The target is a hemerythrin HHE cation binding domain-containing protein from Salinicoccus. Its site is a mostly helical surface that mixes small and nonpolar residues with charged ones.

Target sequence: MVGPALRKFDSHKAIHDAGLGGAKERIEGMRGLLEKKEYAHLAEEVDSFIEFVEGKIIVHADTEEEENGLYTVAVKNDPGLHDKVQHLIRDHDIMRIIAGKMKDEIRREDPDYQQLIDFANSVIIVNEIHSRDEEEALLEK

The starting minibinder, 83 residues long: MSAVERLIDRLEAEPTTVEEFAAAIEELQPIRERYLSGAAGASPEERERIIYKLRKALENLRSRMFDEATKEYNELMGRKPNQ

Computed backbone of the complex, before any changes:
């Protein structure tokens, strides 16, 4: 049995876990498709990944940054968190930039699929670091 | 509809909790790997059909898992306090 504060931490951590769950398998799957030159399937996997990042992960990031969102409330309650929150927002910006680069590349006439996979893996690494830092700074009991 | 297609449909449809979504995703991954690798021994037509179905199921499950986790968190935090 867990208390209310631990349930809030666990439920937010579940959001991070949902964003990261199976990510290594997704990347390995993309690499396998590239090795086999399954470009149509690979393009679809990359599009699906971008849609998930932009439609779920980045939307969640937007809500944290909004007025009355997690970051705004945290800094209002404890101004000493300002610098940590700015670093967390920077992580969000890095992911936005990488997703944008992926969108540009996948639409080229001859996409560099190795680079697309590298970008996808980079989003995952940034998100892993970001999620851990956010949990420790803002959500850990 | 083949046995594997029925299994994919059940795994996509039955989960309702974050834990159940995660378990379904985990169960679908080895099926996906078997078809992608060619180990399933499927005809090219069957391989294409099953890979497409698996992709859509995994997309749906991931999306719903994220939405459910978000819903649970928002319910605990309240949309706006009554204060």
């Amino acid at each position: 049995m867990v208390g209310p504060a631990l349930r809030k931490f666990d439920s937010h951590k579940a959001i991070h876990d949902a964003g990261l769950g199976g990510a290594k398998e997704r990347i390995e799957g993309m690499r396998g498709l590239l090795e086999k030159k399954e470009y149509a399937h690979l393009a679809e996997e990359v599009d699906s990944f971008i849609e998930f990042v932009e439609g779920k992960i980045i939307v969640h990031a937007d809500t944290e940054e909004e007025e009355n969102g997690l970051y705004t409330v945290a800094v209002k309650n404890d101004p000493g968190l300002h610098d940590k929150v700015q670093h967390l927002i920077r992580d969000h910006d890095i992911m936005r930039i990488i997703a944008g680069k992926m969108k540009d590349e996948i639409r080229r006439e001859d996409p560099d699929y190795q680079q697309l996979i590298d970008f996808a893996n980079s989003v995952i690494i940034v998100n892993e670091i970001h999620s851990r830092d956010e949990e420790e700074a803002l959500l850990e009991k | 509809m083949s046995a594997v297609e029925r299994l994919i449909d059940r795994l996509e449809a039955e989960p309702t909790t974050v834990e159940e979504f995660a378990a379904a995703i985990e169960e679908l991954q080895p099926i996906r790997e078997r078809y992608l690798s060619g180990a399933a021994g499927a005809s090219p037509e069957e391989r294409e059909r099953i890979i497409y179905k698996l992709r859509k199921a995994l997309e749906n499950l991931r999306s719903r898992m994220f939405d459910e986790a978000t819903k649970e968190y928002n319910e605990l935090m309240g949309r706006k306090p009554n204060q």

All structures here are computed, and each effect on binding is judged from those models, not measured. Each design is made from the parent sequence, meaning the best one so far, and substitutions always refer to the binder.

Q: True or false: with E59Q+L76A, the binder is predicted to hold the target less well than the starting sequence does.

A: False; predicted binding improves. On binder helix 3, Gln59 keeps the glutamate's hydrogen bond to target Ser48, adds one to Glu45 and lies against Arg26. Ala76 touches target Arg7 and Lys8, as leucine did. The pose shifts and salt bridges change partners, so neither substitution can be credited alone. Both carry forward.

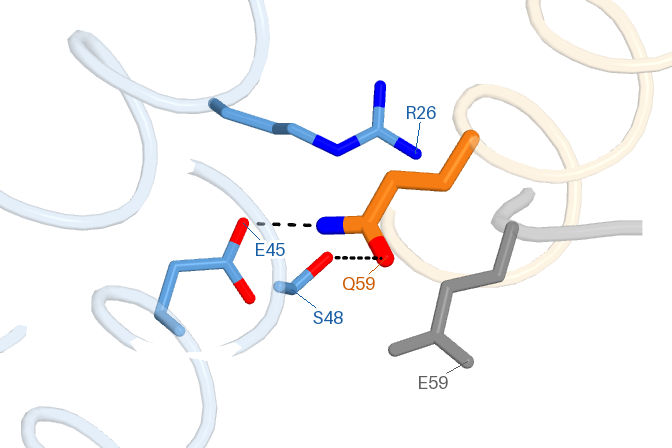
E59Q is shown with the old side chain gray, the new one orange, and target Arg26, Glu45 and Ser48 blue. These views use one predicted model apiece and draw its polar contacts as dashes; the text goes by what most predictions agree on, which may be fewer bonds.

Q: Does R32K+Y73F strengthen or weaken the modelled complex?

A: It strengthens it, and both substitutions are kept. On binder helix 2, Arg32 paired with target Glu28, whereas Lys32 bridges to Glu25 as well. On helix 3, Phe73 stays against target Lys8, His12 and Ile15, reaches Leu70 and has a backbone hydrogen bond with Ser11. Better charge pairing, a more nonpolar ring, or both may help.

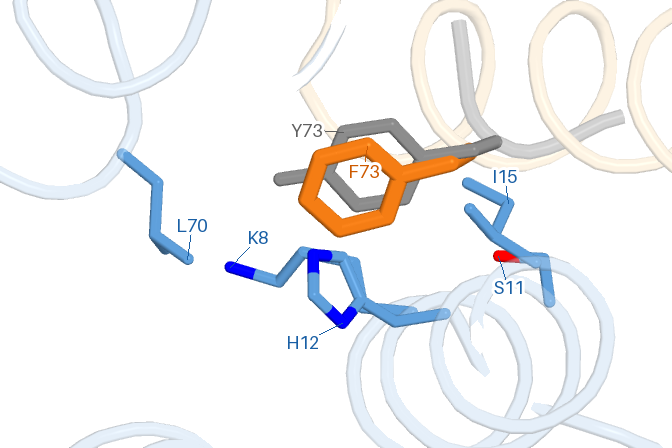
Y73F is shown with target Lys8, Ser11, His12, Ile15 and Leu70.

Q: Please excuse the basic question, but what does Q59S+M65E do to predicted affinity?

A: It leaves it about the same, so the parent sequence stays. The short Ser59 loses the hydrogen bond to target Glu45, and Glu65 keeps methionine's contact with target Ala18 but not Ala14. A new hydrogen bond from binder Ser63 to target Arg26 may partly compensate.

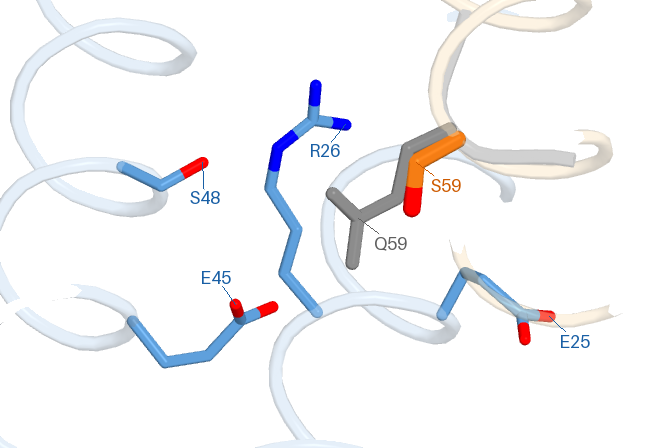
Q59S is shown with target Glu25, Arg26, Glu45 and Ser48.

Q: True or false: compared with the parent sequence, E75R+M77F changes predicted binding very little.

A: True, and neither is kept. Binder Glu75 only grazed target Arg7, and arginine finds no lasting partner. Phe77 extends methionine's contacts with target Lys8 and Leu70 to Gly69 and Val73, but binder Phe73 loses touch with Leu70, perhaps cancelling the gain.

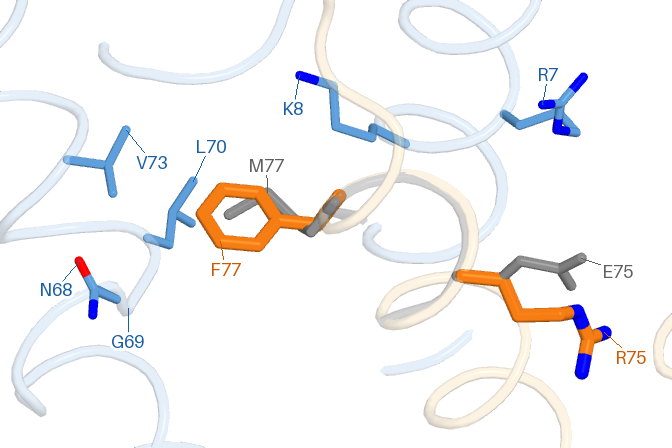
E75R+M77F is shown with target Arg7, Lys8, Gly69, Leu70 and Val73.

Q: True or false: with S63A, the binder is no longer expected to bind as well as the parent sequence.

A: False; it is expected to do about as well. Binder Ser63 brushes target Phe52 and Lys56, while alanine settles against Phe52. The hydroxyl seems dispensable here, but with nothing gained, serine stays.

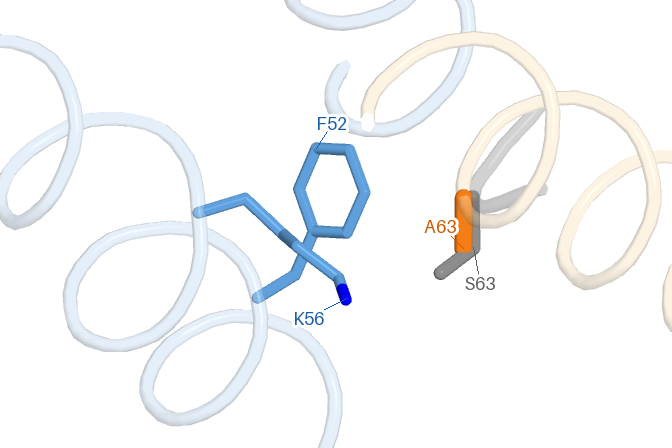
S63A is shown with target Phe52 and Lys56.

Q: Does L58I+F66R strengthen or weaken the predicted complex?

A: It weakens it greatly, and both are dropped. In the parent sequence, Leu58 rests on target Glu25, and Phe66 nestles among target Ile15, Ala18, Gly19, Lys56, Ile57 and His60. The new design cannot be placed reliably, so its contacts are unknown. Putting a charge into that largely nonpolar pocket is a plausible cause, though L58I may contribute.

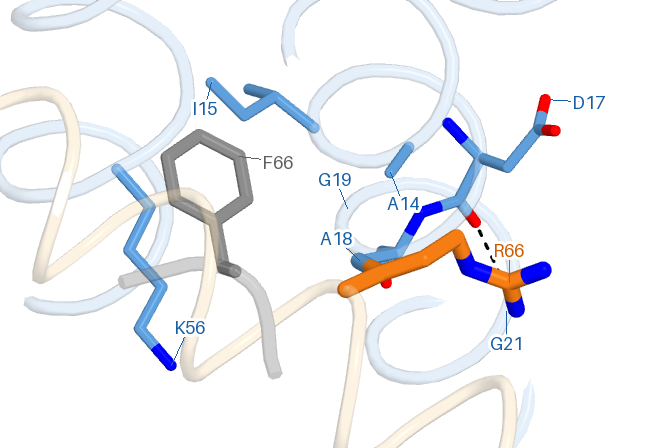
F66R is shown with target Ile15, Ala18, Gly19 and Lys56.

Q: What does R55Q+E72L do to computed affinity for the target?

A: Very little, and the parent sequence stands. Binder Arg55 formed salt bridges with target Glu25 and Glu28, which glutamine hardly reaches, so those bridges appear to be worth little. Leu72, like the glutamate before it, only skims target Ser11.

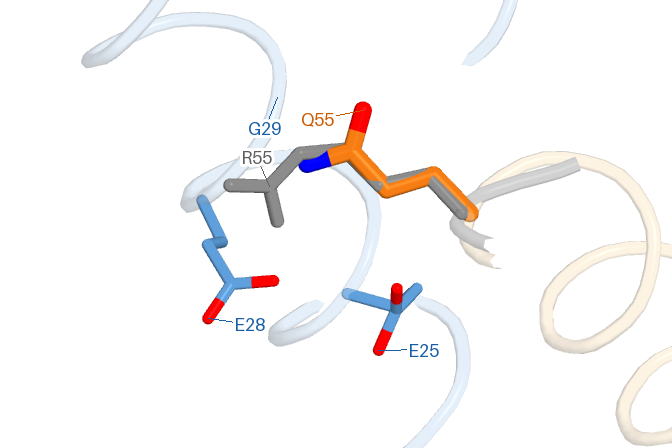
R55Q is shown with target Glu25, Glu28 and Gly29.

Q: True or false: R62Y makes little difference to predicted binding.

A: False; predicted binding improves, and Tyr62 joins the parent sequence. On binder helix 3, Arg62 lay over target Gly21 and Gly22, and tyrosine covers these plus Ala18 and Glu25. Binder Ser63 also gains a hydrogen bond to target Arg26. Glycines leave a helix surface open, which probably suits a flat ring better than a flexible, charged chain.

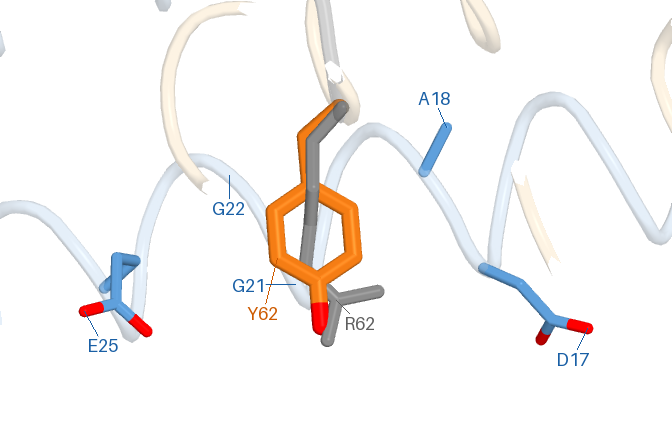
R62Y is shown with target Ala18, Gly21, Gly22 and Glu25.

Q: True or false: with R55Q+Q59M, modelled binding falls below that of the parent sequence.

A: False; it is about level, and neither is adopted. Gln55 loosens arginine's contact with target Gly29. Met59 lies against target Glu25, Arg26 and Glu45, perhaps making up in packing for glutamine's lost hydrogen bond.

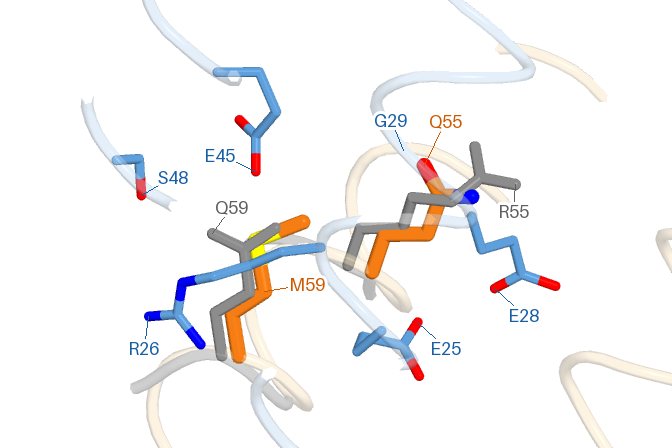
R55Q+Q59M is shown with target Glu25, Arg26, Glu28, Gly29 and Glu45.

Q: Does Q59M alone strengthen or weaken the modelled complex?

A: It does neither, so Gln59 stays. Methionine again trades the hydrogen bond to target Glu45 for packing. The links from binder Lys56 to target Glu45 and from binder Ser63 to target Arg26 also go, suggesting that these polar contacts are not essential.

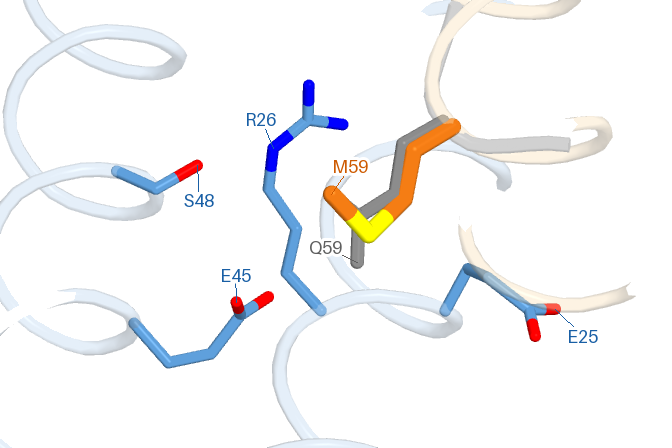
Q59M is shown with target Glu25, Arg26, Glu45 and Ser48.

Q: Forgive a simple question, but what does Q59E+A69F do to predicted affinity?

A: It reduces it sharply, and the design is discarded. Glu59 puts a negative charge beside target Glu45, where glutamine made a hydrogen bond. Binder Ala69 sat against target Ala14 and Ile15; phenylalanine adds Ser11, but binder Met65 and Ala76 lose target Ala14 and Arg7, respectively. The ring may wedge the helices apart, with repulsion possibly adding to the cost.

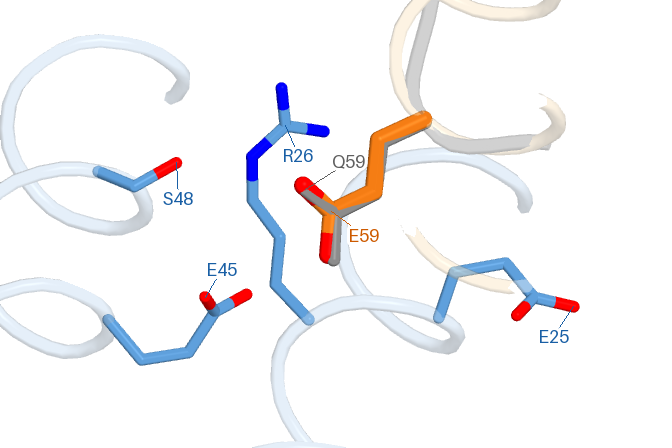
Q59E is shown with target Glu25, Arg26, Glu45 and Ser48.

Q: True or false: compared with the parent sequence, Q59Y+F73H changes computed binding very little.

A: True, and neither carries forward. Tyr59 preserves the hydrogen bond to target Glu45. His73 gives up phenylalanine's contact with target Leu70 but hydrogen-bonds to Ser11, His12 and the backbone of Lys8. These bonds may only repay the cost of taking a polar ring out of water.

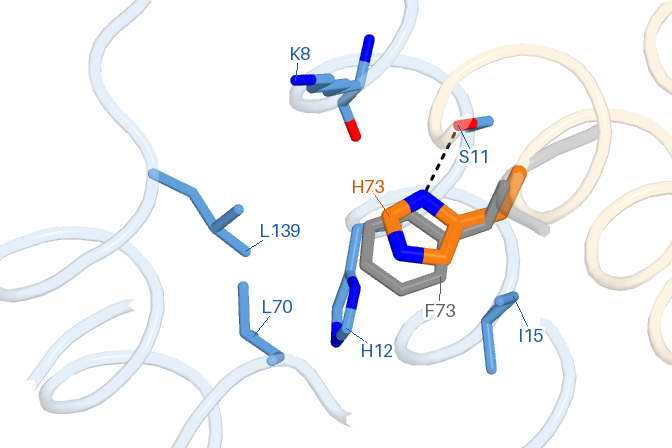
F73H is shown with target Lys8, Ser11, His12, Ile15 and Leu70.

Q: True or false: with Q59D, the binder is predicted to bind less well than the parent sequence.

A: False; it comes out about equal, and glutamine remains. Asp59 loses the hydrogen bond to target Glu45 and sits near that residue's like charge, but forms a salt bridge with target Arg26. Attraction and repulsion plausibly balance.

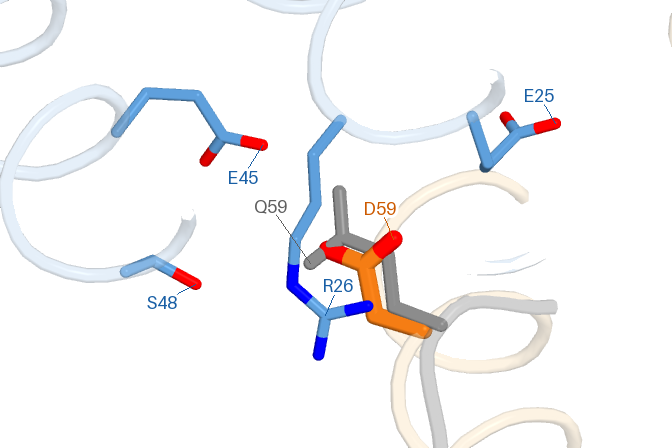
Q59D is shown with target Glu25, Arg26, Glu45 and Ser48.

Q: Does E72V+F73L strengthen or weaken the predicted complex?

A: Neither, so the parent sequence is unchanged. Val72 meets target Arg7 and Ser11, where glutamate made scant contact. Leu73 holds on to target Lys8, His12 and Ile15 but not Leu70. In this pairing, at least, binder position 73 manages without a ring.

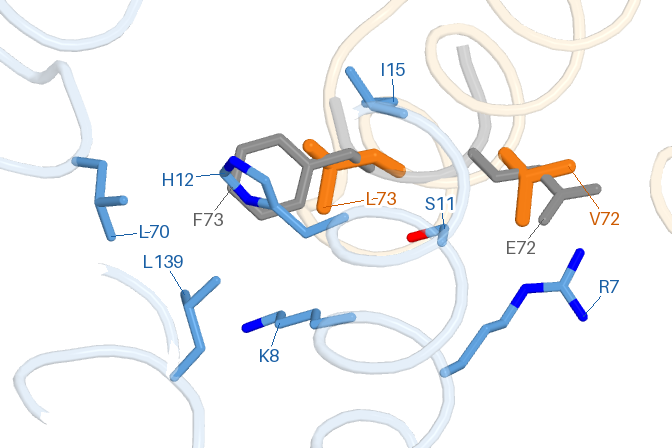
E72V+F73L is shown with target Arg7, Lys8, Ser11, His12 and Ile15.

Q: What does A69P+F73L do to expected affinity for the target?

A: It reduces it, and the pair is set aside. Pro69 adds target Ser11 to alanine's contacts, but Leu73 lacks phenylalanine's hold on target Ile15 and Leu70, and binder Met65 loses target Ala14. Since Leu73 is tolerated beside Val72, suspicion falls on proline, which lacks a backbone NH and may distort binder helix 3.

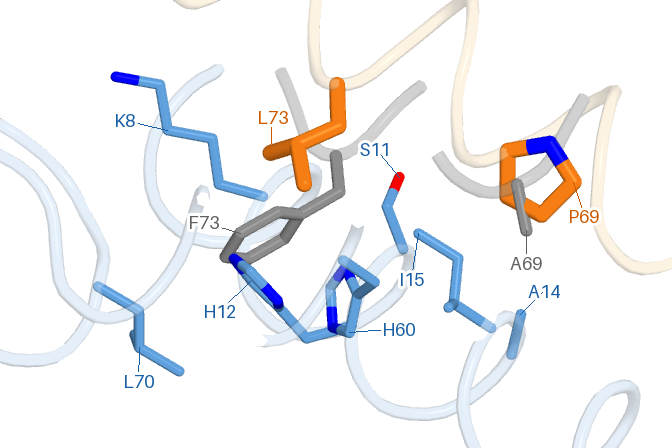
A69P+F73L is shown with target Ser11, His12, Ala14, Ile15 and Leu70.

Q: True or false: A69M+E72D has little effect on modelled binding.

A: False; modelled binding deteriorates, and neither is kept. Met69 reaches beyond target Ala14 and Ile15 to Ala18, while Asp72 loses glutamate's faint contact with target Ser11. As in the Phe69 design, binder Met65 and Ala76 lose target Ala14 and Arg7, which suggests crowding at binder position 69.

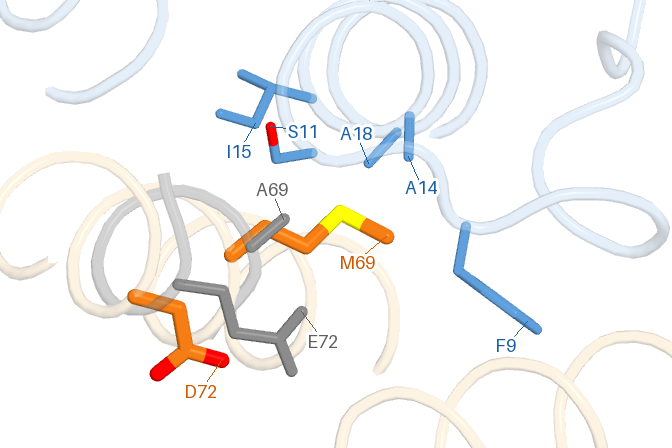
A69M+E72D is shown with target Ser11, Ala14, Ile15 and Ala18.

Q: True or false: with R55N+F66I, predicted binding no longer matches that of the parent sequence.

A: False; it is about as good, though not adopted. Ile66 keeps target Ala18, Gly19 and Lys56 and gains Phe52, while losing Ile15, Ile57 and His60. Asn55 exchanges contact with target Gly29 for hydrogen bonds to Glu25. The pocket seems to accept a smaller nonpolar group, although Asn55 could be masking a cost.

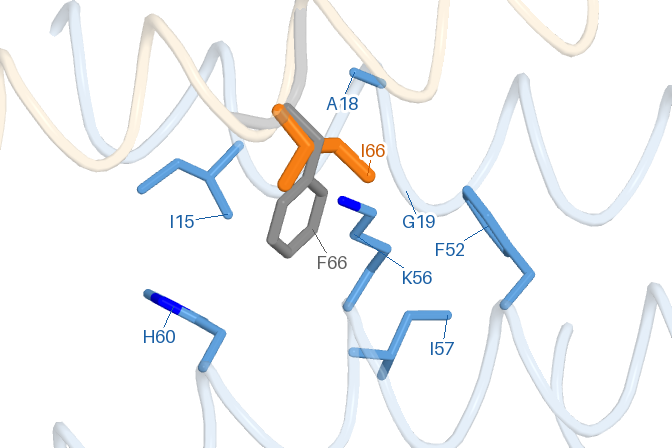
F66I is shown with target Ile15, Ala18, Gly19, Phe52 and Lys56.

Q: Does Q59R+A76D strengthen or weaken the computed complex?

A: It does neither, and the parent sequence stays. Arg59 turns the hydrogen bond with target Glu45 into a salt bridge, and Asp76 keeps alanine's contacts while bridging to target Arg7. However, Arg59 lies near the target's positive Arg26, and binder Lys56 loses its own bridge to target Glu45, which may offset the gains.

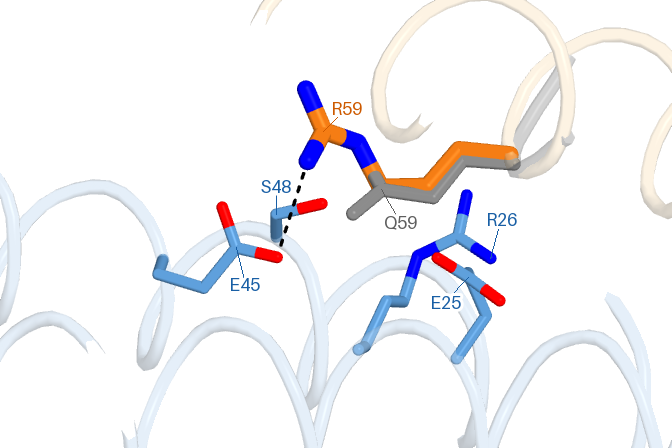
Q59R is shown with target Glu25, Arg26, Glu45 and Ser48.

The best design overall carries R32K+E59Q+R62Y+Y73F+L76A. It is predicted to bind far better than the start, and its interface is modelled with confidence.

Final sequence: MSAVERLIDRLEAEPTTVEEFAAAIEELQPIKERYLSGAAGASPEERERIIYKLRKALQNLYSRMFDEATKEFNEAMGRKPNQ

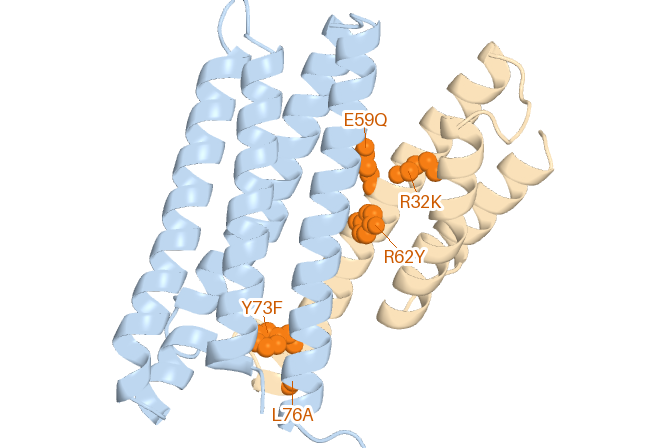
The final complex is shown with the target pale blue, the binder pale orange, and side chains that differ from the start as orange spheres.

For this target, the predictions favor a binder helix with a closely fitting, largely nonpolar face. Binder Tyr62, the only gain traced to a single substitution, lays a ring over target Gly21 and Gly22. Position 66 suits a hydrophobic side chain beside target Ala18 and Gly19, and position 69 suits a small alanine against target Ala14 and Ile15. Phe73 covers target His12, Ile15 and Leu70, though designs with histidine or leucine there fare similarly.

Around this core, the favored design pairs binder Lys32 with target Glu25 and Glu28, and binder Gln59 with target Glu45. Binder positions 55, 59, 63 and 72 tolerate varied side chains, and extra salt bridges bring no reliable benefit. The predictions argue against arginine at binder position 66 and against bulk or proline at 69, with the caution that each appears only alongside another substitution.